Scientist: The target is a DUF3263 domain-containing protein from Arthrobacter: MISERDQQRRTCAAFRQTSLSLYELWLRYVGLGGNAGEEEVDAYLYSSLLLPAFERDMLAHAVNEFIAEQPAPPRAPYSGEGRGGS

The starting nanobody, numbered sequentially, is: QVQLVESGGGVVQPGRSLRLSCAASGSTSSINNMGWYRQAPGKQRELVASIRIDSGTTNYADSVKGRFTISRDNSKNTMYLQMNSLKPEDTAVYYCYAVSMYRSGGLFTLLGEYWGQGTQVTVSS

Here is the predicted structure of the unmutated complex.
């Protein structure tokens, strides 16, 4: 089990790699059933407020759902990809 | 499994009201949270309002606070969105949404996320 601080840091890091605004993250979190207000989520992500584990997990899930919605990174092609000549 | 069916969308003039309904069927006893999302052309889907089944606690997007009211009729497994003082900016497809999850020892387990087919709301003169 990770610490509360470790979860906060890693969730914030993941969130900052996304194109989500704080408001957009908060809306997704509320859509899952989250109880914290936007200001409380802001305070949690920047280490000024602790949230109960269930709330932290819902925030993490909201970030991860958005990440899963993004296009996969480009893959390097094999020589046979495409239809070899038209 | 949960099926959601929306109704009540339509075309209305600015300043008027509409009431959306969402009927839930199937394994509805496992639903923890319900709500309404909307998606306008060229925009990301956004939460409009939500209601927690256990507490009745509601949340609203800032853009609709004071104008929209989410409610639920437990006896009919039906959720409503009362939309007053409608603006052209409210034009979108509105989707009913439900979440089933389990909470044990502070742990989060998502059992399912369910979406309705969507109902069009158009606010225009």
């Amino acid at each position: 089990m990770i610490s509360e601080r470790d979860q906060q840091r890693r969730t914030c890091a993941a969130f900052r790699q996304t194109s989500l605004s704080l408001y957009e993250l908060w809306l997704r979190y509320v859509g899952l059933g989250g109880n914290a207000g936007e200001e409380e989520v802001d305070a949690y992500l920047y280490s000024s407020l602790l949230l109960p584990a269930f709330e932290r997990d819902m925030l993490a899930h909201a970030v991860n759902e958005f990440i899963a919605e993004q296009p996969a990174p480009p893959r390097a092609p094999y020589s046979g990809e495409g239809r070899g000549g038209s | 499994q949960v099926q959601l069916v929306e109704s009540g969308g339509g075309v209305v003039q600015p300043g008027r009201s509409l009431r959306l309904s969402c009927a839930a069927s199937g394994s509805t006893s496992s639903i923890n949270n319900m709500g309404w999302y909307r998606q306008a052309p060229g925009k990301q889907r956004e939460l409009v309002a939500s209601i927690r089944i256990d507490s009745g606690t509601t949340n609203y997007a800032d853009s609709v606070k004071g104008r929209f009211t989410i409610s639920r009729d437990n006896s009919k497994n039906t959720m409503y969105l009362q939309m007053n003082s409608l603006k052209p900016e409210d034009t979108a497809v509105y989707y009913c949404y439900a979440v089933s999850m389990y909470r044990s020892g502070g742990l989060f387990t998502l059992l399912g996320e369910y979406w309705g087919q969507g109902t069009q709301v158009t606010v225009s003169s």

Colleague: All structures and outcomes here are computed predictions, untested by experiment.

Scientist: The first step is R52->Y, in the binder's CDR2. Does it make a better or a worse binder?

Colleague: A worse one, by prediction. Neither version settles reliably on the target, so contacts cannot explain why. The starting design remains the current lead.

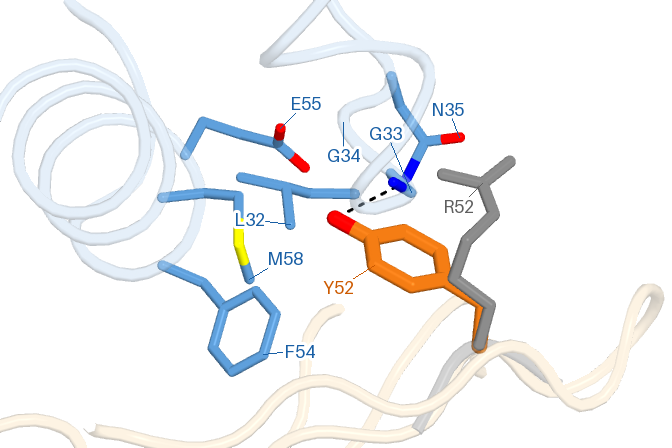
R52->Y near target G33, N35 and E55, with the old binder laid onto the new pose, the old side chain gray, the new one orange and target residues blue. Only one of the repeated predictions is pictured each time, with dashes for its possible hydrogen bonds; a bond that most other predictions lack is treated as absent in the text.

Scientist: Should N33->A, in CDR1, be avoided?

Colleague: Yes, predicted binding drops. Alanine removes an amide capable of hydrogen bonding, but the placement is again too uncertain to identify a lost contact. N33 stays.

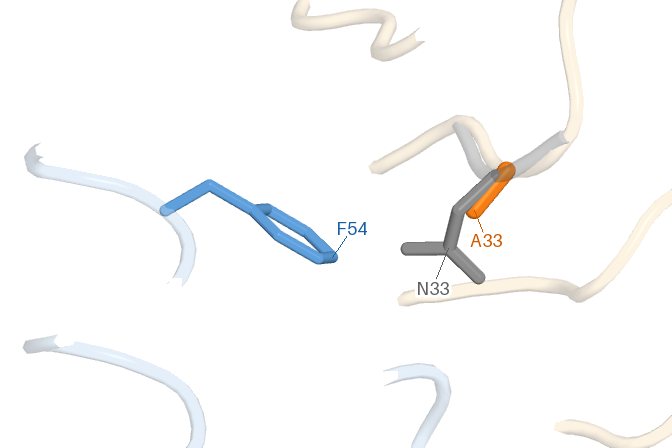
N33->A near target F54, with the old binder laid onto the new pose.

Scientist: What is your verdict on Y97->K, at the base of CDR3: help, hindrance or neither?

Colleague: A predicted help, and this becomes the current lead. The binder now has a credible position on the target. K97 only grazes target G31, so the gain may come from removing the bulky ring.

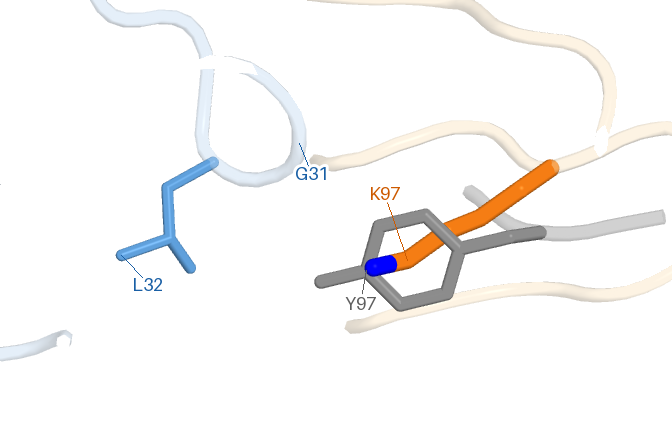
Y97->K near target G31 and L32.

Scientist: Explain what R52->Q does to binding.

Colleague: It impairs predicted binding. R52 hydrogen bonds to the backbone of target G33, lies against G33, N35 and F54, and forms a salt bridge with E55. The shorter, neutral glutamine keeps only the G33 packing and bonds to N35, while binder S55 loses its own bond to N35. Those losses probably explain the drop, and R52 stays.

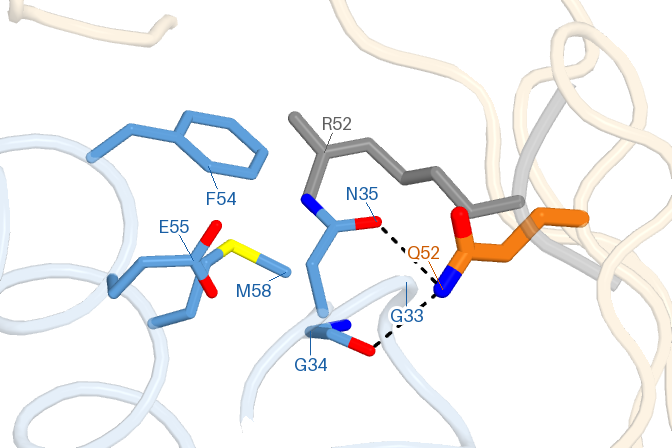
R52->Q near target G33, N35, F54 and E55.

Scientist: Is the binder better or worse with R103->Y, in CDR3?

Colleague: Neither; the predictions are comparable. R103 rests on F54 in a target helix. Tyrosine spreads over A53, F54 and D57, hydrogen bonding to D57 and the F54 backbone. The extra contacts bring no clear gain, so the current lead is unchanged.

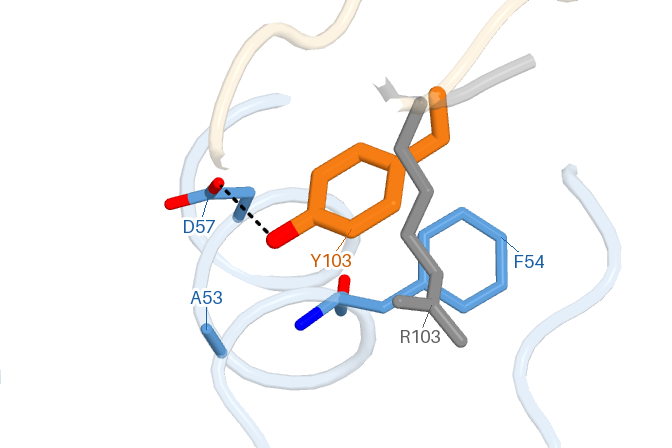
R103->Y near target A53, F54 and D57.

Scientist: Should we avoid combining R52->N and S55->V in CDR2 with F108->E in CDR3?

Colleague: Yes, predicted binding drops sharply, and no reliable placement remains. Asparagine is probably too short to replace R52's contacts, and valine cannot make S55's hydrogen bond to target N35. F108 covers target F54, D57, M58 and H61, where glutamate would put a charge near greasy side chains and another acid. Any of the three could be responsible, and none is kept.

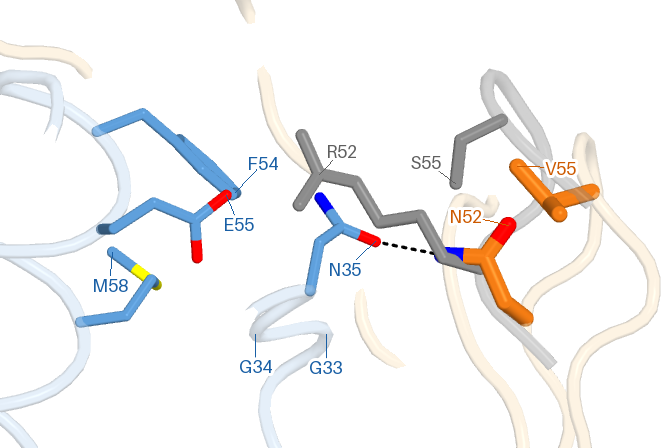
R52->N and S55->V near target G33, N35, F54 and E55.

Scientist: Does L110->K, in CDR3, help or hinder?

Colleague: It helps in the prediction and becomes the current lead. Leucine only brushes target H61 and E65, whereas lysine forms a salt bridge with E65. Elsewhere, binder R103 pairs with target D57, binder M101 moves from F54 to H61, and binder N33 gains a hydrogen bond to the V30 backbone. Matching the helix's acidic surface seems to seat the binder better.

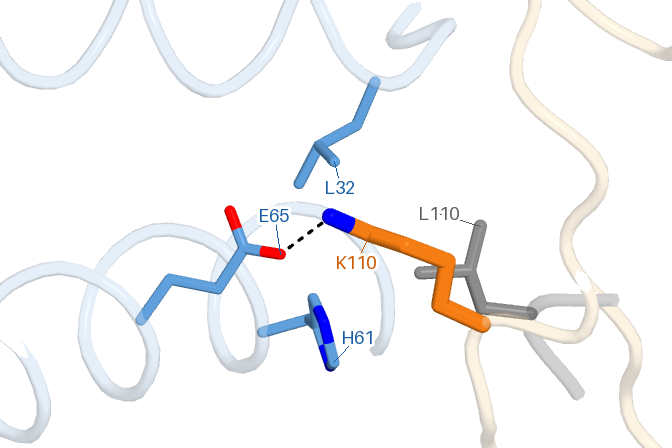
L110->K near target H61 and E65.

Scientist: What does R52->Q do now that K110 is present?

Colleague: It greatly impairs predicted binding. Glutamine still touches target G33 and N35 but gives up the G33 backbone bond, the F54 contact and the E55 salt bridge. Binder N33 also loses its bond to V30. K110 apparently cannot compensate, so R52 stays.

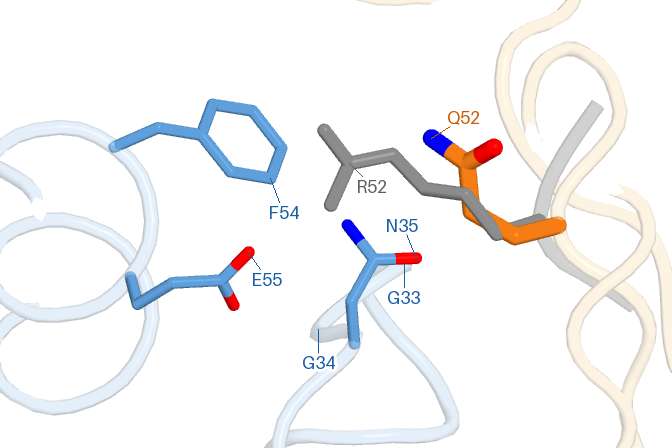
R52->Q near target G33, N35, F54 and E55.

Scientist: How do you assess S50->L, in CDR2?

Colleague: As a far worse binder, by prediction. The small serine hydrogen bonds to the backbone of target V30. Leucine has no hydroxyl and needs more room, and with it the binder has no dependable placement. S50 stays.

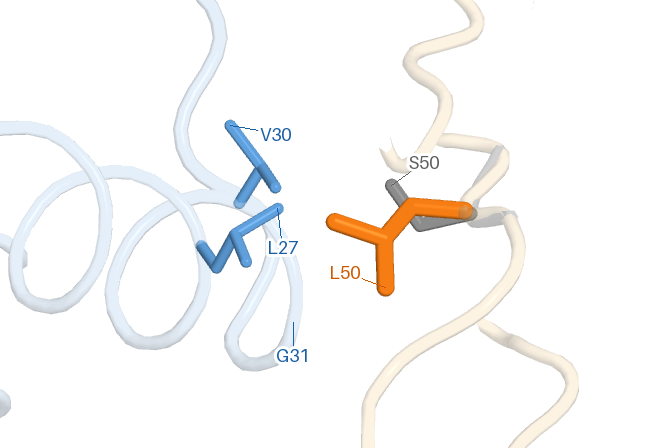
S50->L near target L27, V30 and G31, with the variant laid onto the earlier design's pose.

Scientist: Should the CDR2 combination R52->N, S55->L and N59->Y be avoided?

Colleague: Yes, predicted binding falls steeply and the placement becomes uncertain. This again shortens R52 and removes the hydroxyl that bonds to target N35. It also puts a large ring where binder N59 fits against target W26 and V30. The effects cannot be separated, and all three edits are dropped.

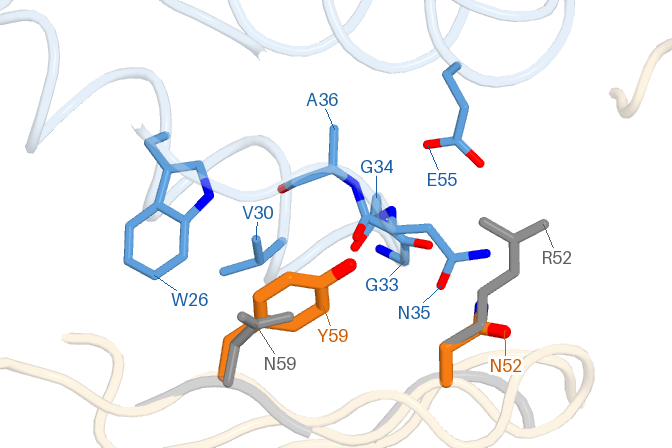
R52->N and N59->Y near target W26, V30, N35 and E55, with the variant laid onto the earlier design's pose.

Scientist: Your verdict on F108->Y?

Colleague: A major hindrance, the model predicts. Phenylalanine lies against target F54, D57, M58 and H61, but tyrosine holds no lasting contact. Binder M101 also leaves H61, and R103 loses F54 and D57. The added hydroxyl may be too long or too polar for this spot, dislodging CDR3. F108 stays.

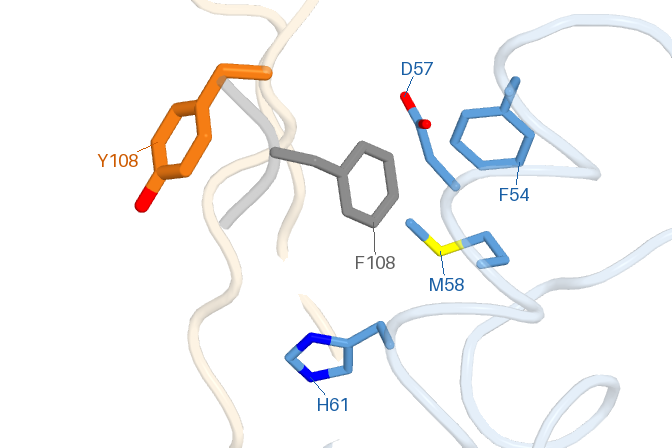
F108->Y near target F54, D57, M58 and H61.

Scientist: Explain the effect of K97->D.

Colleague: Predicted binding is about unchanged, so K97 stays. Aspartate, like lysine, just skims target G31. Binder T57 gains contact with N35, and binder E113 no longer sits near the like-charged E65. Since either charge serves, the earlier gain at 97 probably comes from losing tyrosine.

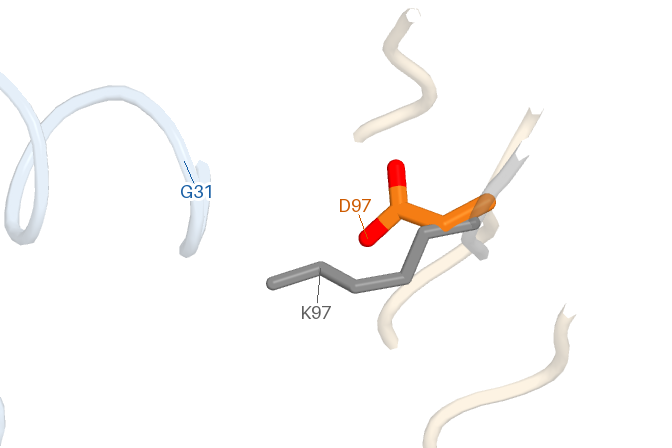
K97->D near target G31.

Scientist: Do N33->D, F108->M and K110->P together make a better or a worse binder?

Colleague: A much worse one in the prediction, with no trustworthy placement. Binder N33 hydrogen bonds to the backbone at target V30 and G31 and lies against L32 and G33; aspartate cannot donate such bonds. Methionine replaces the ring at 108 with a flexible chain, while proline removes the E65 salt bridge and constrains CDR3. No single edit can be blamed, and none is kept.

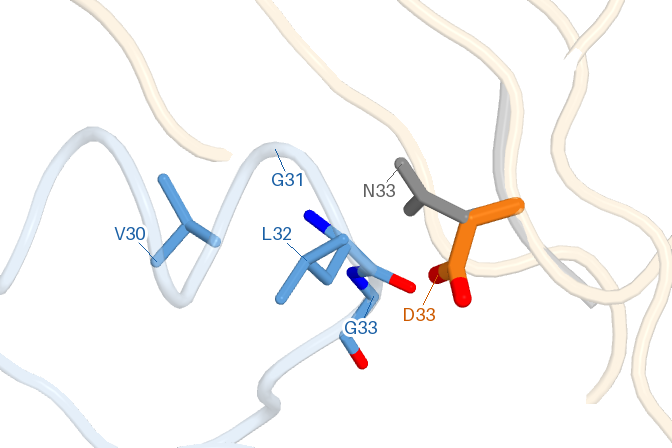
N33->D near target V30, G31, L32 and G33, with the variant laid onto the earlier design's pose.

Scientist: Should R52->Q, R103->Y and F108->L together be avoided?

Colleague: No, they boost predicted binding, and all three enter the current lead. Q52 loses target E55 and F54, but this time keeps the G33 backbone bond, along with packing on G33 and N35. Y103 trades the D57 salt bridge for hydrogen bonds to D57 and the F54 backbone, lying against both residues. L108 leaves F54 but keeps D57, M58 and H61. Binder S50 loses its V30 bond.

Alone, R52->Q is predicted to hurt and R103->Y to be neutral, while F108->L is never tried separately. The edits may depend on one another, so the credit goes to the set.

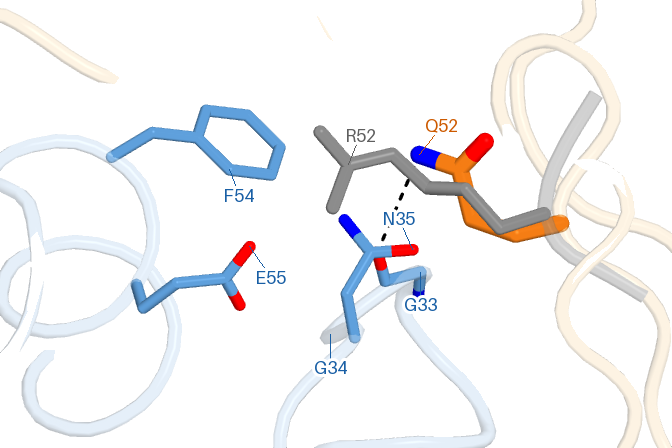
R52->Q near target G33, N35, F54 and E55.

Scientist: Is S50->L a help or a hindrance in this setting?

Colleague: A large predicted hindrance, so S50 stays. Serine now only grazes target V30, and leucine presses against it. Binder Q52 gains backbone bonds to V30 and G34, but binder N33 swaps its V30 bond for one to L32 and stops packing there. Framework L47 also loses target L27. With no serine bond to lose this time, bulk is the likelier problem in both attempts.

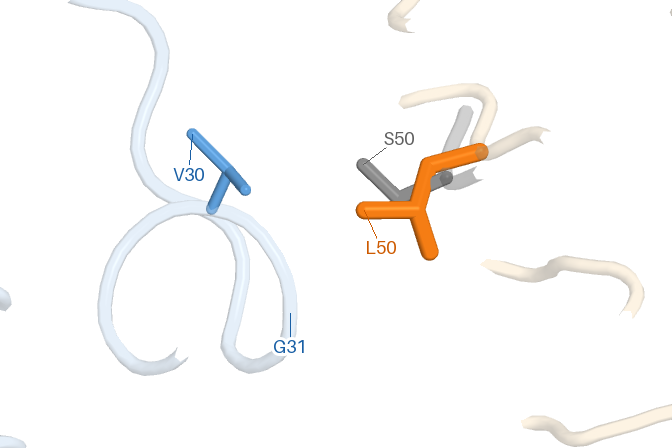
S50->L near target V30 and G31.

Scientist: What do Q52->Y and T57->Y in CDR2, with V99->M in CDR3, do to binding?

Colleague: They severely impair predicted binding, leaving no convincing placement. Q52 bonds to the target's G33 backbone, T57 bonds to N35, and V99 lightly touches G31 and L32. Three larger side chains may crowd this target loop, though their individual effects are unknown. None is kept.

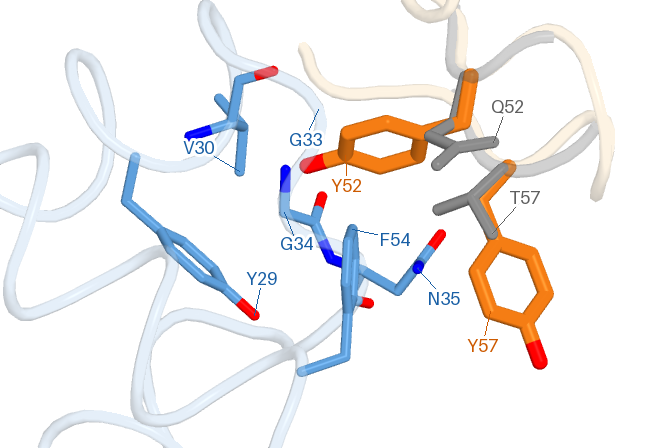
Q52->Y and T57->Y near target G33, G34 and N35, with the variant laid onto the earlier design's pose.

Scientist: Which design is best overall?

Colleague: The one carrying R52->Q, Y97->K, R103->Y, F108->L and L110->K. It is predicted to bind far better than the start, with a confidently modelled interface: QVQLVESGGGVVQPGRSLRLSCAASGSTSSINNMGWYRQAPGKQRELVASIQIDSGTTNYADSVKGRFTISRDNSKNTMYLQMNSLKPEDTAVYYCKAVSMYYSGGLLTKLGEYWGQGTQVTVSS

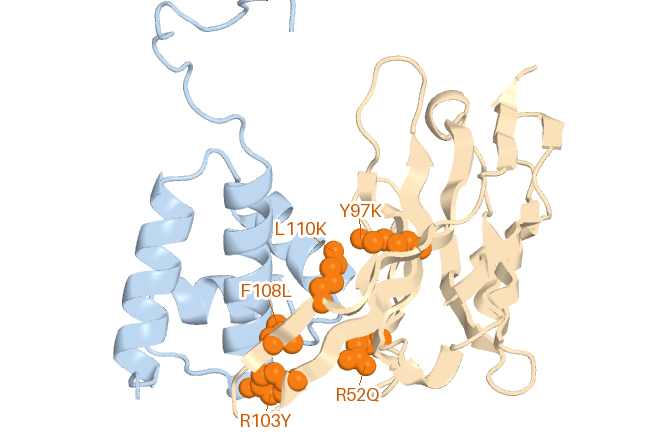
The final complex, with the target pale blue, the binder pale orange and the side chains that differ from the start as orange spheres.

Scientist: What does this target want from a binder?

Colleague: Along the target's glycine-rich stretch from V30 to N35, the predictions favor hydrogen-bonding side chains. Binder N32, N33 and Q52 bond to its backbone, and S55 and T57 to N35. Nearby, binder L47, N59 and D62 cover the target helix at L27, W26, V30 and Y23.

On the target helix from F54 to E65, they favor nonpolar side chains at binder 101 and 108 against M58 and H61, and a positive charge at 110 facing E65. Tyrosine or arginine at 103 can engage F54 and D57. Position 52 favors arginine, with glutamine doing well only alongside Y103 and L108.

The predictions argue against bulk at 50, tyrosine at 52, 97 or 108, and alanine at 33. Extra contacts alone do not ensure better predicted binding, and an edit that loses by itself can still belong in a better combination.